A nanobody against the ribosome maturation factor RimM

The starting design was a 117-residue nanobody that rested all three of its CDR loops on RimM from Rikenellaceae. Both the complexes and the binding outcomes described here were computed, with nothing measured. Residues are numbered sequentially along each chain, without an antibody numbering scheme.

Target: MNTLETVGKVSKPFGREGELIINLYDTFPEEFDKREPLFASIDALAVPLFIEKFERRGHSSALVTFADFDTQERAAELVGLELSLRTDDEEADDDIVYLEDLVGFRATFDGHPLRGEITDYIDSEQNPLFAITAEGREILVPAAEEMISALDIDAREITFVLPEGLLDLYL

Starting design: QVQLVESGGGLVQAGGSLRLSCAASGIPVINYILAWYRQDPGKQRALVARINMRGITNYDDSVKGRFTISRDNAKNTVHLQMNSLKPEDTAVYYCNAYNALFGTDYWGQGTQVTVSS

A model of the two together, with the target as the first chain:
């Protein structure tokens, strides 16, 4: 059974030949097979959109032309739609973890009895942060690999290792 | 500093077995998807076996039933048990650790496996 996973969104028109700027979500694969269609929900149907031209523009953006939507007027019909990829590989789905999906996880801290919950993910290119609510206070922790000592996706639990004394500044 | 160190490669006759080991330092492997890749001369590295953070495994079709990947989070290691080896299994094998949250990859130096007829 095939599964559709949302990987991006059509942001805006570009150029005169039906080009579109697409915002790429973190779910968008780094090595993408352009012969595979992207899917959009149109009138509650998953409609395949076949790629004629695809040019990745940095980490989170691409310039795309779709077959049958290759005029400015036709392409504009797609603006605002979310795009999905079909996958047959359940392991690939299990391997995908998003920082924003950690909202709601129980937070523990190495060497400290404090317990909390991630209540928000603050998405900043320069300084991404988790907001953790613990004992009625909000603690901001960098969303960085070195701050995490353990992640248990099934238990919905994450353990942070923070610089000595940092928690004391919040408590 | 992150380091992955493979061991257990070598020369073995067809039909034999080898057990590859990879010891990680500088990262807790529990947070990583762990894998073994192989590289033939002039080719890109190809996935042989992968084990995710939940212990779910994936294998290249050519090694299914013969190879088994396993992880030991307490010892910070990953292993590849290679049974029923064939000459076509000859390659350099690399240990890989991938952090799915941050997209970071770490690689070992590689270990040679040579399977003689």
């Amino acid at each position: 059974m095939n599964t559709l996973e949302t990987v991006g969104k059509v942001s805006k028109p570009f150029g005169r030949e039906g080009e579109l700027i697409i915002n790429l979500y973190d779910t968008f694969p780094e090595e993408f097979d352009k012969r595979e269609p992207l899917f959009a929900s149109i009138d509650a149907l998953a409609v395949p959109l076949f790629i004629e031209k695809f040019e990745r523009r940095g980490h989170s953006s691409a310039l795309v032309t779709f077959a049958d939507f290759d005029t400015q007027e036709r392409a504009a019909e797609l603006v605002g739609l979310e795009l999905s990829l079909r996958t047959d590989d359940e392991e690939a789905d299990d391997d995908i973890v998003y920082l924003e999906d950690l909202v709601g996880f129980r937070a523990t801290f190495d060497g400290h009895p404090l317990r909390g919950e991630i209540t928000d993910y603050i998405d900043s290119e320069q300084n991404p942060l988790f907001a953790i609510t613990a004992e009625g206070r909000e603690i901001l922790v960098p969303a960085a690999e070195e701050m995490i000592s353990a992640l248990d996706i099934d238990a919905r639990e994450i353990t942070f290792v923070l610089p000595e004394g940092l928690l004391d500044l919040y408590l | 500093q992150v380091q992955l160190v493979e061991s257990g490669g070598g020369l073995v006759q067809a039909g034999g077995s080898l057990r590859l080991s990879c010891a990680a330092s500088g990262i807790p492997v529990i947070n990583y998807i762990l894998a073994w890749y192989r590289q033939d001369p002039g080719k890109q590295r190809a996935l042989v076996a992968r084990i995710n953070m939940r212990g779910i495994t994936n294998y290249d079709d050519s090694v299914k039933g013969r190879f088994t990947i396993s992880r030991d989070n307490a010892k910070n290691t990953v292993h590849l048990q290679m049974n029923s080896l064939k000459p076509e299994d000859t390659a350099v094998y690399y240990c890989n650790a991938y952090n799915a949250l941050f997209g970071t990859d770490y690689w070992g130096q590689g270990t040679q496996v040579t399977v003689s007829s």

In CDR1, Asn31 hydrogen-bonded to the target backbone at Ile148, Ser149 and Leu151. In CDR2, Arg50 formed a salt bridge with target Asp95, and Arg54 with target Asp94 and Asp154. CDR3 laid Leu101 and Phe102 on a hydrophobic surface that included target Val97, Leu99, Leu102, Ile148 and Leu151. Beside it, the binder's Tyr32, Asn99 and Thr104 gathered around target Glu145. This design was the first reference, and each variant was built on and compared with the reference then current.

The variant N58S/N99V/F102L was predicted to bind far worse. Binder Asn58 had only grazed target Asp89, but Asn99 had lain against target Glu145, and Phe102 had covered target Leu99, Ala143, Ala144, Glu145 and Ile148. No reliable pose emerged. Losing a polar neighbor of the glutamate or shrinking the aromatic side chain could each have mattered.

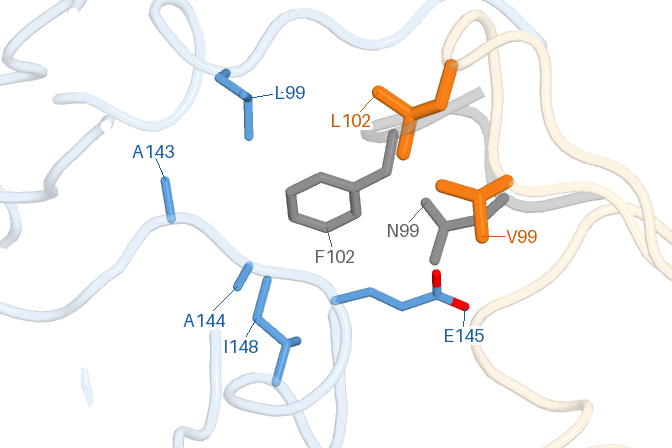
F102L and N99V laid onto the earlier pose near target Leu99, Glu145 and Ile148, with old side chains gray, new ones orange and target residues blue. In every panel, a dashed line is a polar contact in that particular model; the description keeps to bonds found in a majority of the models.

With R50K, in CDR2, predicted affinity increased. Lysine kept the positive charge and the salt bridge to target Asp95 that arginine had made, so the contacts did not explain the gain. This variant became the reference.

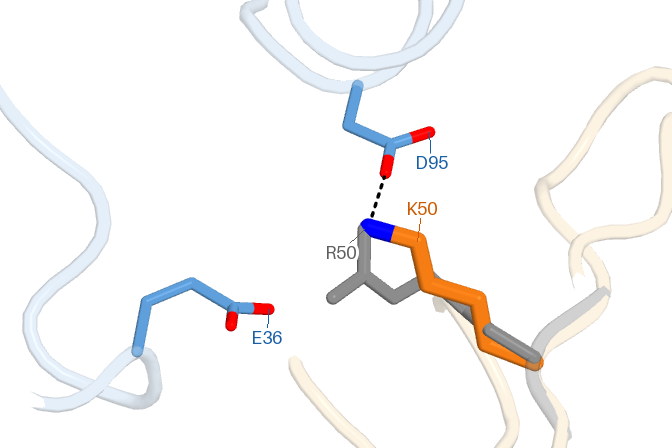
R50K near target Glu36 and Asp95, with the old binder laid onto the new pose.

N31L, in CDR1, was inferior by the score. Leucine packed against target Ile148, Ala150 and Leu151, but could not reproduce asparagine's hydrogen bonds to the backbone of Ile148 and Leu151. The binder's Asn99 and Ala100 also lost their contacts. Packing was apparently a poor exchange for an amide that satisfied exposed backbone groups.

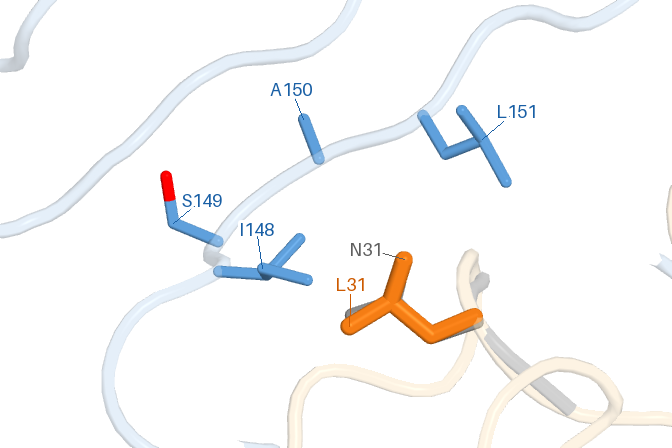
N31L beside target Ile148, Ser149, Ala150 and Leu151.

The CDR3 edit N99K was predicted to be very harmful. Asparagine had rested against target Glu145, and although lysine offered a complementary charge, the variant could not be placed with confidence. The longer side chain may not have fitted among the binder residues already surrounding that glutamate.

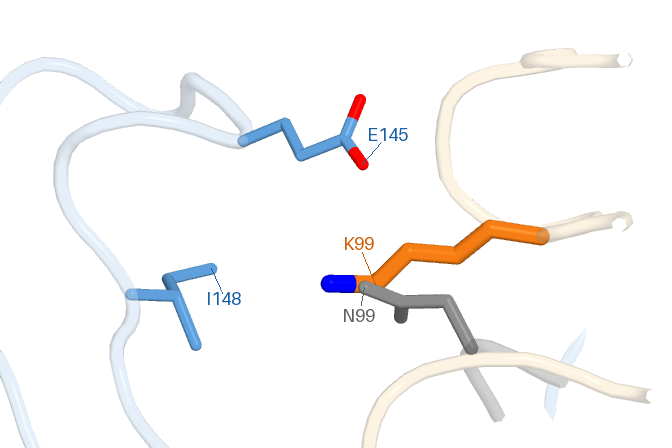
N99K near target Glu145 and Ile148.

I30T/T104F was predicted to bind more weakly. In CDR1, Ile30 had packed on target Ala150, which the smaller threonine merely brushed. In CDR3, phenylalanine lacked the hydroxyl through which Thr104 had bonded to target Glu145, and made little contact in its place. The binder's Asn99 and Ala100 lost their contacts too. Either edit could have been responsible.

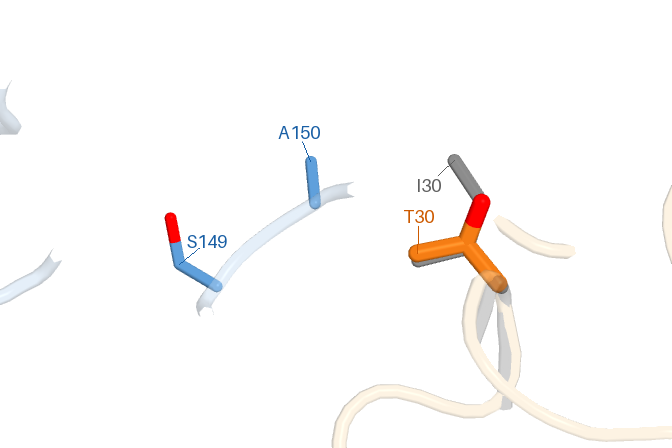
I30T beside target Ser149 and Ala150.

Predicted affinity decreased with R54K, in CDR2. Arginine had formed salt bridges with target Asp94 and Asp154, whereas lysine only packed against Asp154. New contacts from binder Pro28 to target Ser149 and from binder Lys50 to target Glu91 did not compensate. The reach and breadth of the guanidinium group probably mattered here in addition to its charge.

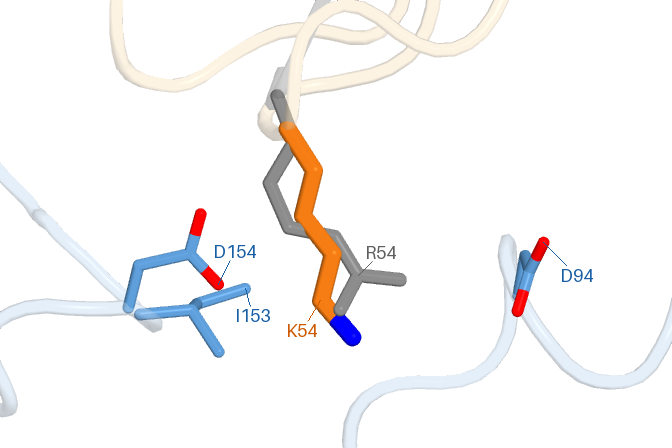
R54K with target Asp94, Ile153 and Asp154.

F102P was predicted to bind much more weakly. The phenylalanine in CDR3 had spanned target Leu99 and the stretch from Ala143 to Ile148, and without it there was no dependable pose. Proline is too small to cover that surface and also restricts the backbone, so both packing and loop shape may have suffered.

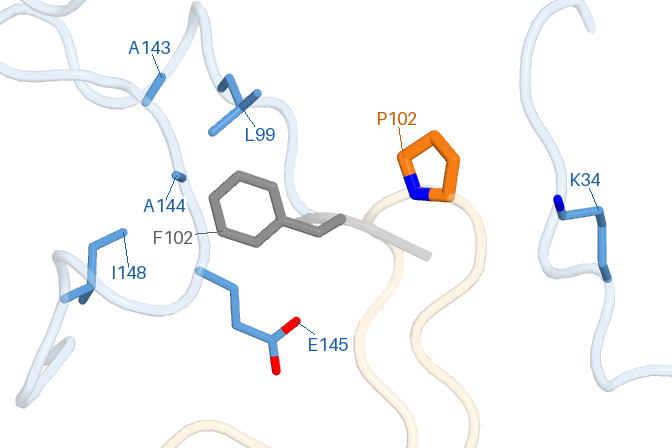
F102P laid onto the earlier pose, near target Leu99, Ala143, Ala144, Glu145 and Ile148.

A100P, also in CDR3, was predicted to be helpful. Proline packed on target Val97 just as alanine had, and the changes appeared elsewhere. Binder Asn99 gained a hydrogen bond to target Glu145, Thr104 added packing on the same residue, and binder Ile56 reached target Asp94. Proline may have steadied the loop in a shape that suited the target. This variant became the reference.

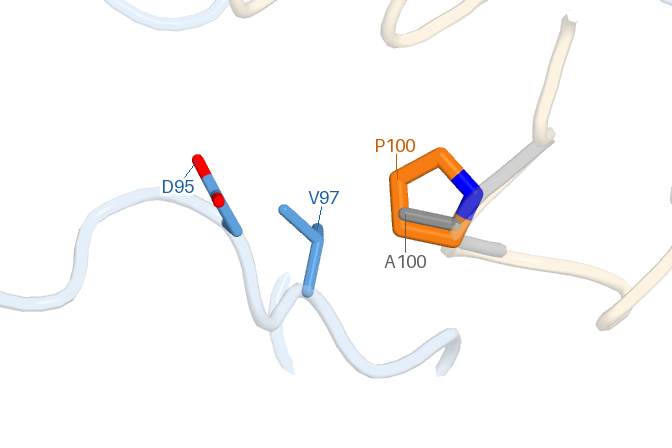
A100P near target Asp95 and Val97.

The CDR1 variant I30F/N31F was far inferior by the score. Both original residues had touched target Ala150, and Asn31 had supplied the hydrogen bonds to the target backbone. No trustworthy pose was found. The adjacent rings may have crowded the target's strand, and phenylalanine could not replace the amide's bonds.

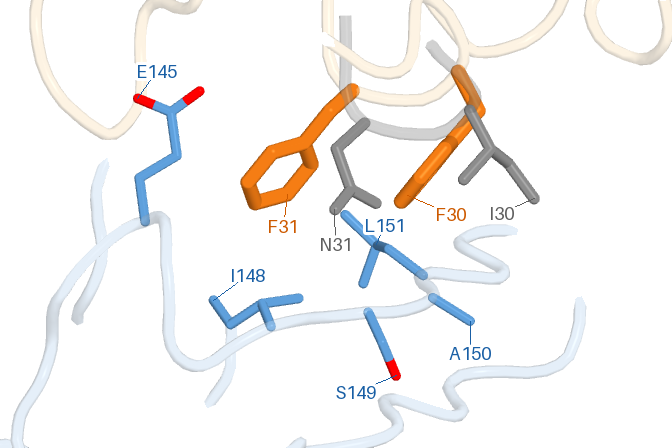
I30F and N31F near target Glu145, Ile148, Ser149, Ala150 and Leu151.

Y32D caused a large decrease in predicted affinity. The CDR1 tyrosine had hydrogen-bonded to target Glu145, while aspartate put a negative charge close to it, making repulsion a likely cause. Binder Tyr106 picked up a hydrogen bond to Glu145 and Pro28 touched target Ser149, but CDR2 lost the Lys50 salt bridge and packing by Met53 and Arg54.

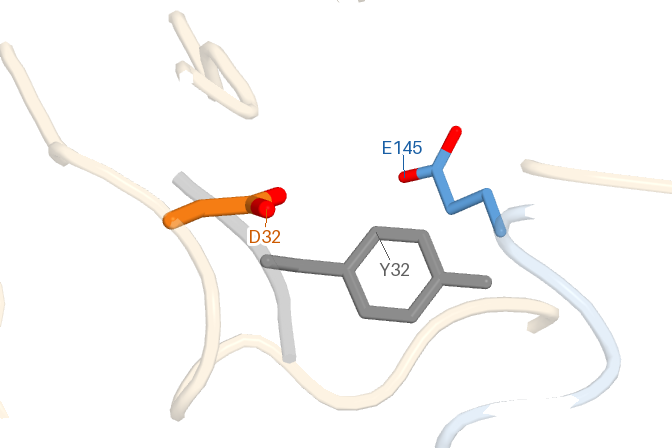
Y32D beside target Glu145.

M53L/G55N, in CDR2, was predicted to bind more tightly. Methionine had packed on target Leu151 and Ile153, and leucine kept only Ile153. Binder position 55 had no consistent contact before or after. A new hydrogen bond from binder Asn52 to the backbone of target Asp94 suggested a small adjustment of the loop, which could not be assigned to either edit alone. Both were carried into the new reference.

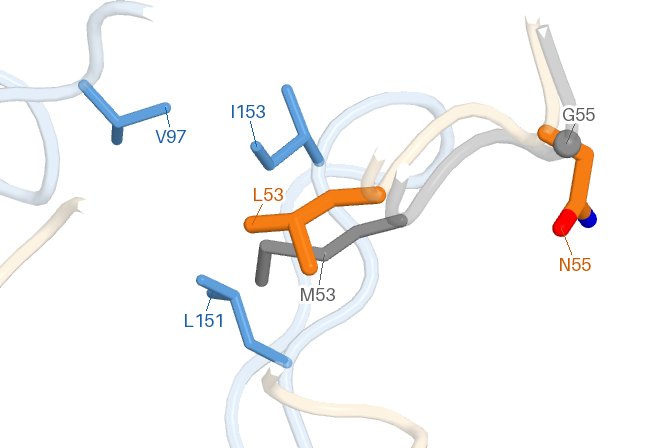
M53L and G55N near target Val97, Leu151 and Ile153, with the old binder laid onto the new pose.

L101R was predicted to bind far worse. The CDR3 leucine had nestled among target Val97, Tyr98, Leu99, Leu102 and Leu151. Arginine kept part of that packing and bonded to the backbone of target Ile96, but the pose shifted. Binder Lys50 lost its salt bridge, Asn52 its new hydrogen bond and Asn99 its packing on target Glu145. A long, charged side chain was probably ill suited to so nonpolar a site.

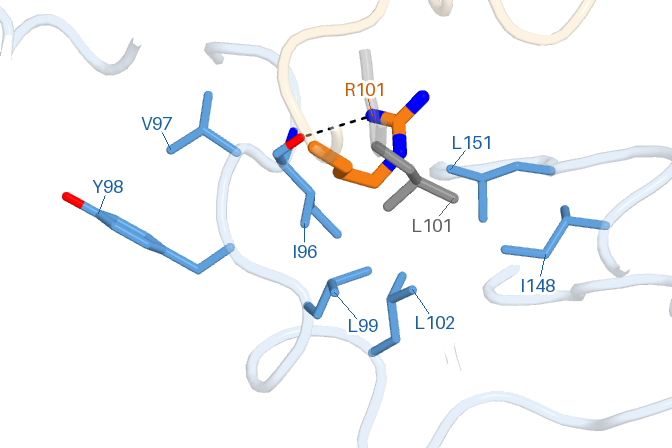
L101R among target Ile96, Val97, Tyr98, Leu99, Leu102, Ile148 and Leu151.

With N31Y, predicted affinity fell steeply. Tyrosine packed on target Ile148 and Leu151 without making asparagine's hydrogen bonds to their backbone. Binder Pro28 gained contact with target Ser149, while Leu101 lost target Tyr98. Together with the leucine variant, this suggested that binder position 31 depended on a compact amide.

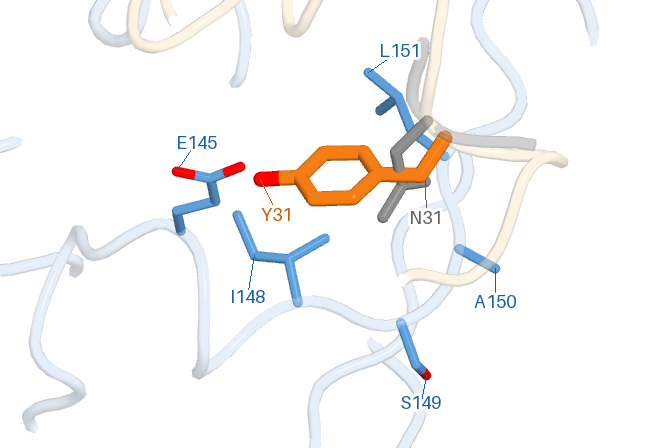
N31Y near target Glu145, Ile148, Ser149, Ala150 and Leu151.

P28H/Y98E was predicted to be harmful. In CDR1, histidine packed on target Ser149, which proline had scarcely reached. In CDR3, neither tyrosine nor glutamate at position 98 made a steady contact. The contacts left the decline unexplained, though altered loop shape or added negative charge near an acidic target were possibilities.

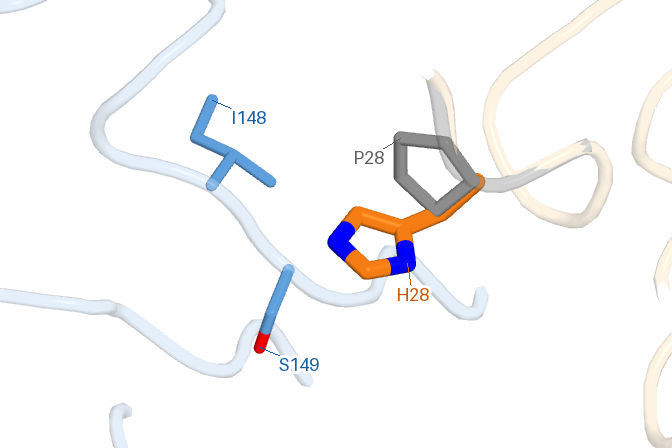
P28H beside target Ile148 and Ser149.

K50R/N58K/D105N was superior by the score. The restored Arg50 formed salt bridges with target Asp94 as well as Asp95, despite lying near the like charge of target Arg35. Binder Asn58 had grazed target Glu91, and Lys58 held no regular contact. In CDR3, Asp105 had lacked a steady partner, but Asn105 hydrogen-bonded to the backbone of target Lys34 and Ile51 and packed on Lys34 and Arg35. The framework also joined in, with Gln44 on target Pro48, and Arg45 and Trp107 on target Phe50.

The broader interface and more positive net charge may both have helped. No single edit could be credited, especially as lysine had earlier been favored at binder position 50. The variant became the reference with all three edits.

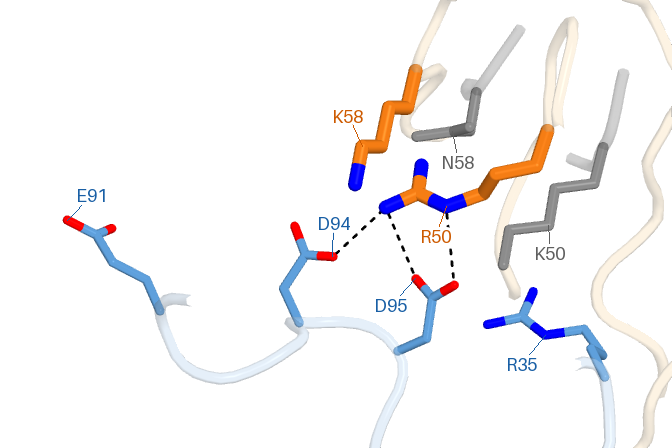
K50R and N58K near target Arg35, Glu91, Asp94 and Asp95.

The CDR3 variant Y98Q/L101P/F102M was predicted to bind much more weakly. In the reference, binder Tyr98 now packed on target Lys34 and Arg35, while Leu101 and Phe102 covered the hydrophobic surface around target Leu99. Replacing them left no convincing pose, plausibly because so much packing was disturbed at once.

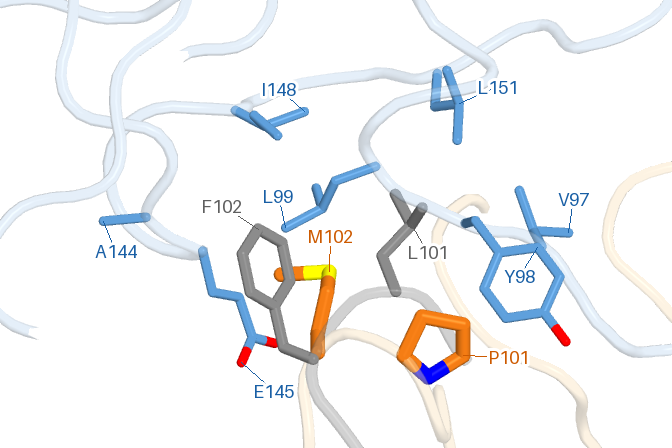
L101P and F102M laid onto the earlier pose, near target Val97, Leu99, Glu145, Ile148 and Leu151.

Y98F/N99D brought a large decrease in predicted affinity. Phenylalanine did not keep tyrosine's contacts with target Lys34 and Arg35, and aspartate turned a hydrogen bond with target Glu145 into a meeting of like charges. The pose moved, and the binder's Gln44, Arg45 and Pro100 lost their packing. Repulsion was a reasonable inference, given Y32D, although the missing hydroxyl could also have contributed.

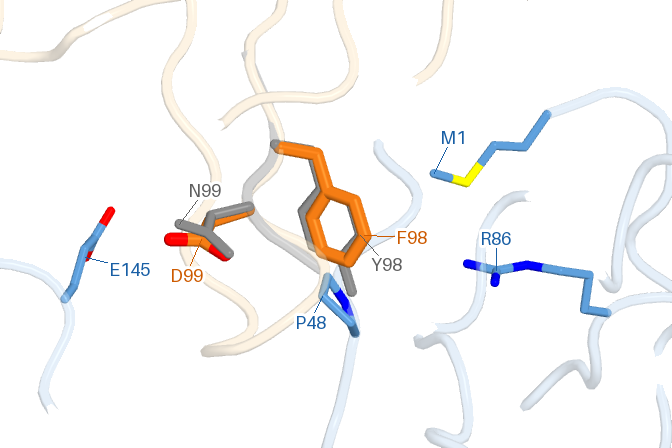
Y98F and N99D with target Met1, Pro48, Arg86 and Glu145, the old binder laid onto the new pose.

The best design overall was the reference established by K50R/N58K/D105N. It differed from the start by M53L/G55N/N58K/A100P/D105N, with position 50 back at arginine. It was predicted to bind far better than the starting design, and its interface was modeled with confidence.

Final design: QVQLVESGGGLVQAGGSLRLSCAASGIPVINYILAWYRQDPGKQRALVARINLRNITKYDDSVKGRFTISRDNAKNTVHLQMNSLKPEDTAVYYCNAYNPLFGTNYWGQGTQVTVSS

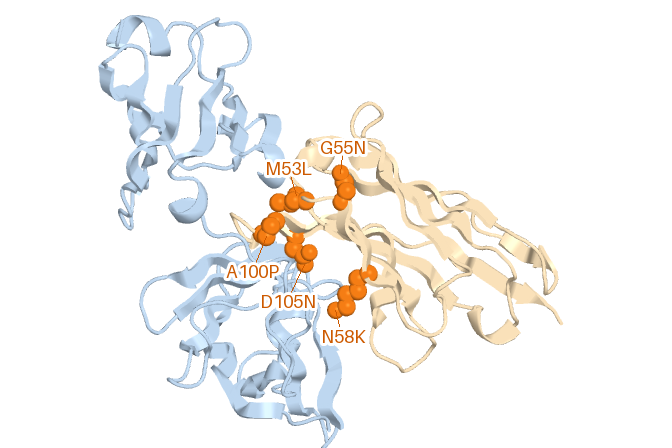
The final complex, with the target pale blue, the binder pale orange and side chains that differ from the start shown as orange spheres.

The predictions favored a binder with a hydrophobic center and closely fitted polar contacts around it. Leu101 and Phe102 carried the center, covering target Val97, Leu99, Leu102, Ile148 and Leu151, with proline preferred to alanine at binder position 100. Target Glu145 was best served by neutral hydrogen-bond donors, the binder's Tyr32, Asn99 and Thr104. The target backbone at Ile148 and Leu151 called for asparagine at binder position 31.

Facing target Asp94, Asp95 and Asp154, the predictions favored positive side chains, with arginine at binder position 54 and either lysine or arginine at 50, depending on the accompanying edits. Leu53 on target Ile153, and Asn105 with the framework near target Lys34 and Phe50, belonged to favorable combinations whose parts were not tested alone. The changes to avoid were negative charge beside target Glu145, lysine at binder position 99, bulky or nonpolar replacements for Asn31, charge at binder position 101 and loss of the aromatic ring at 102.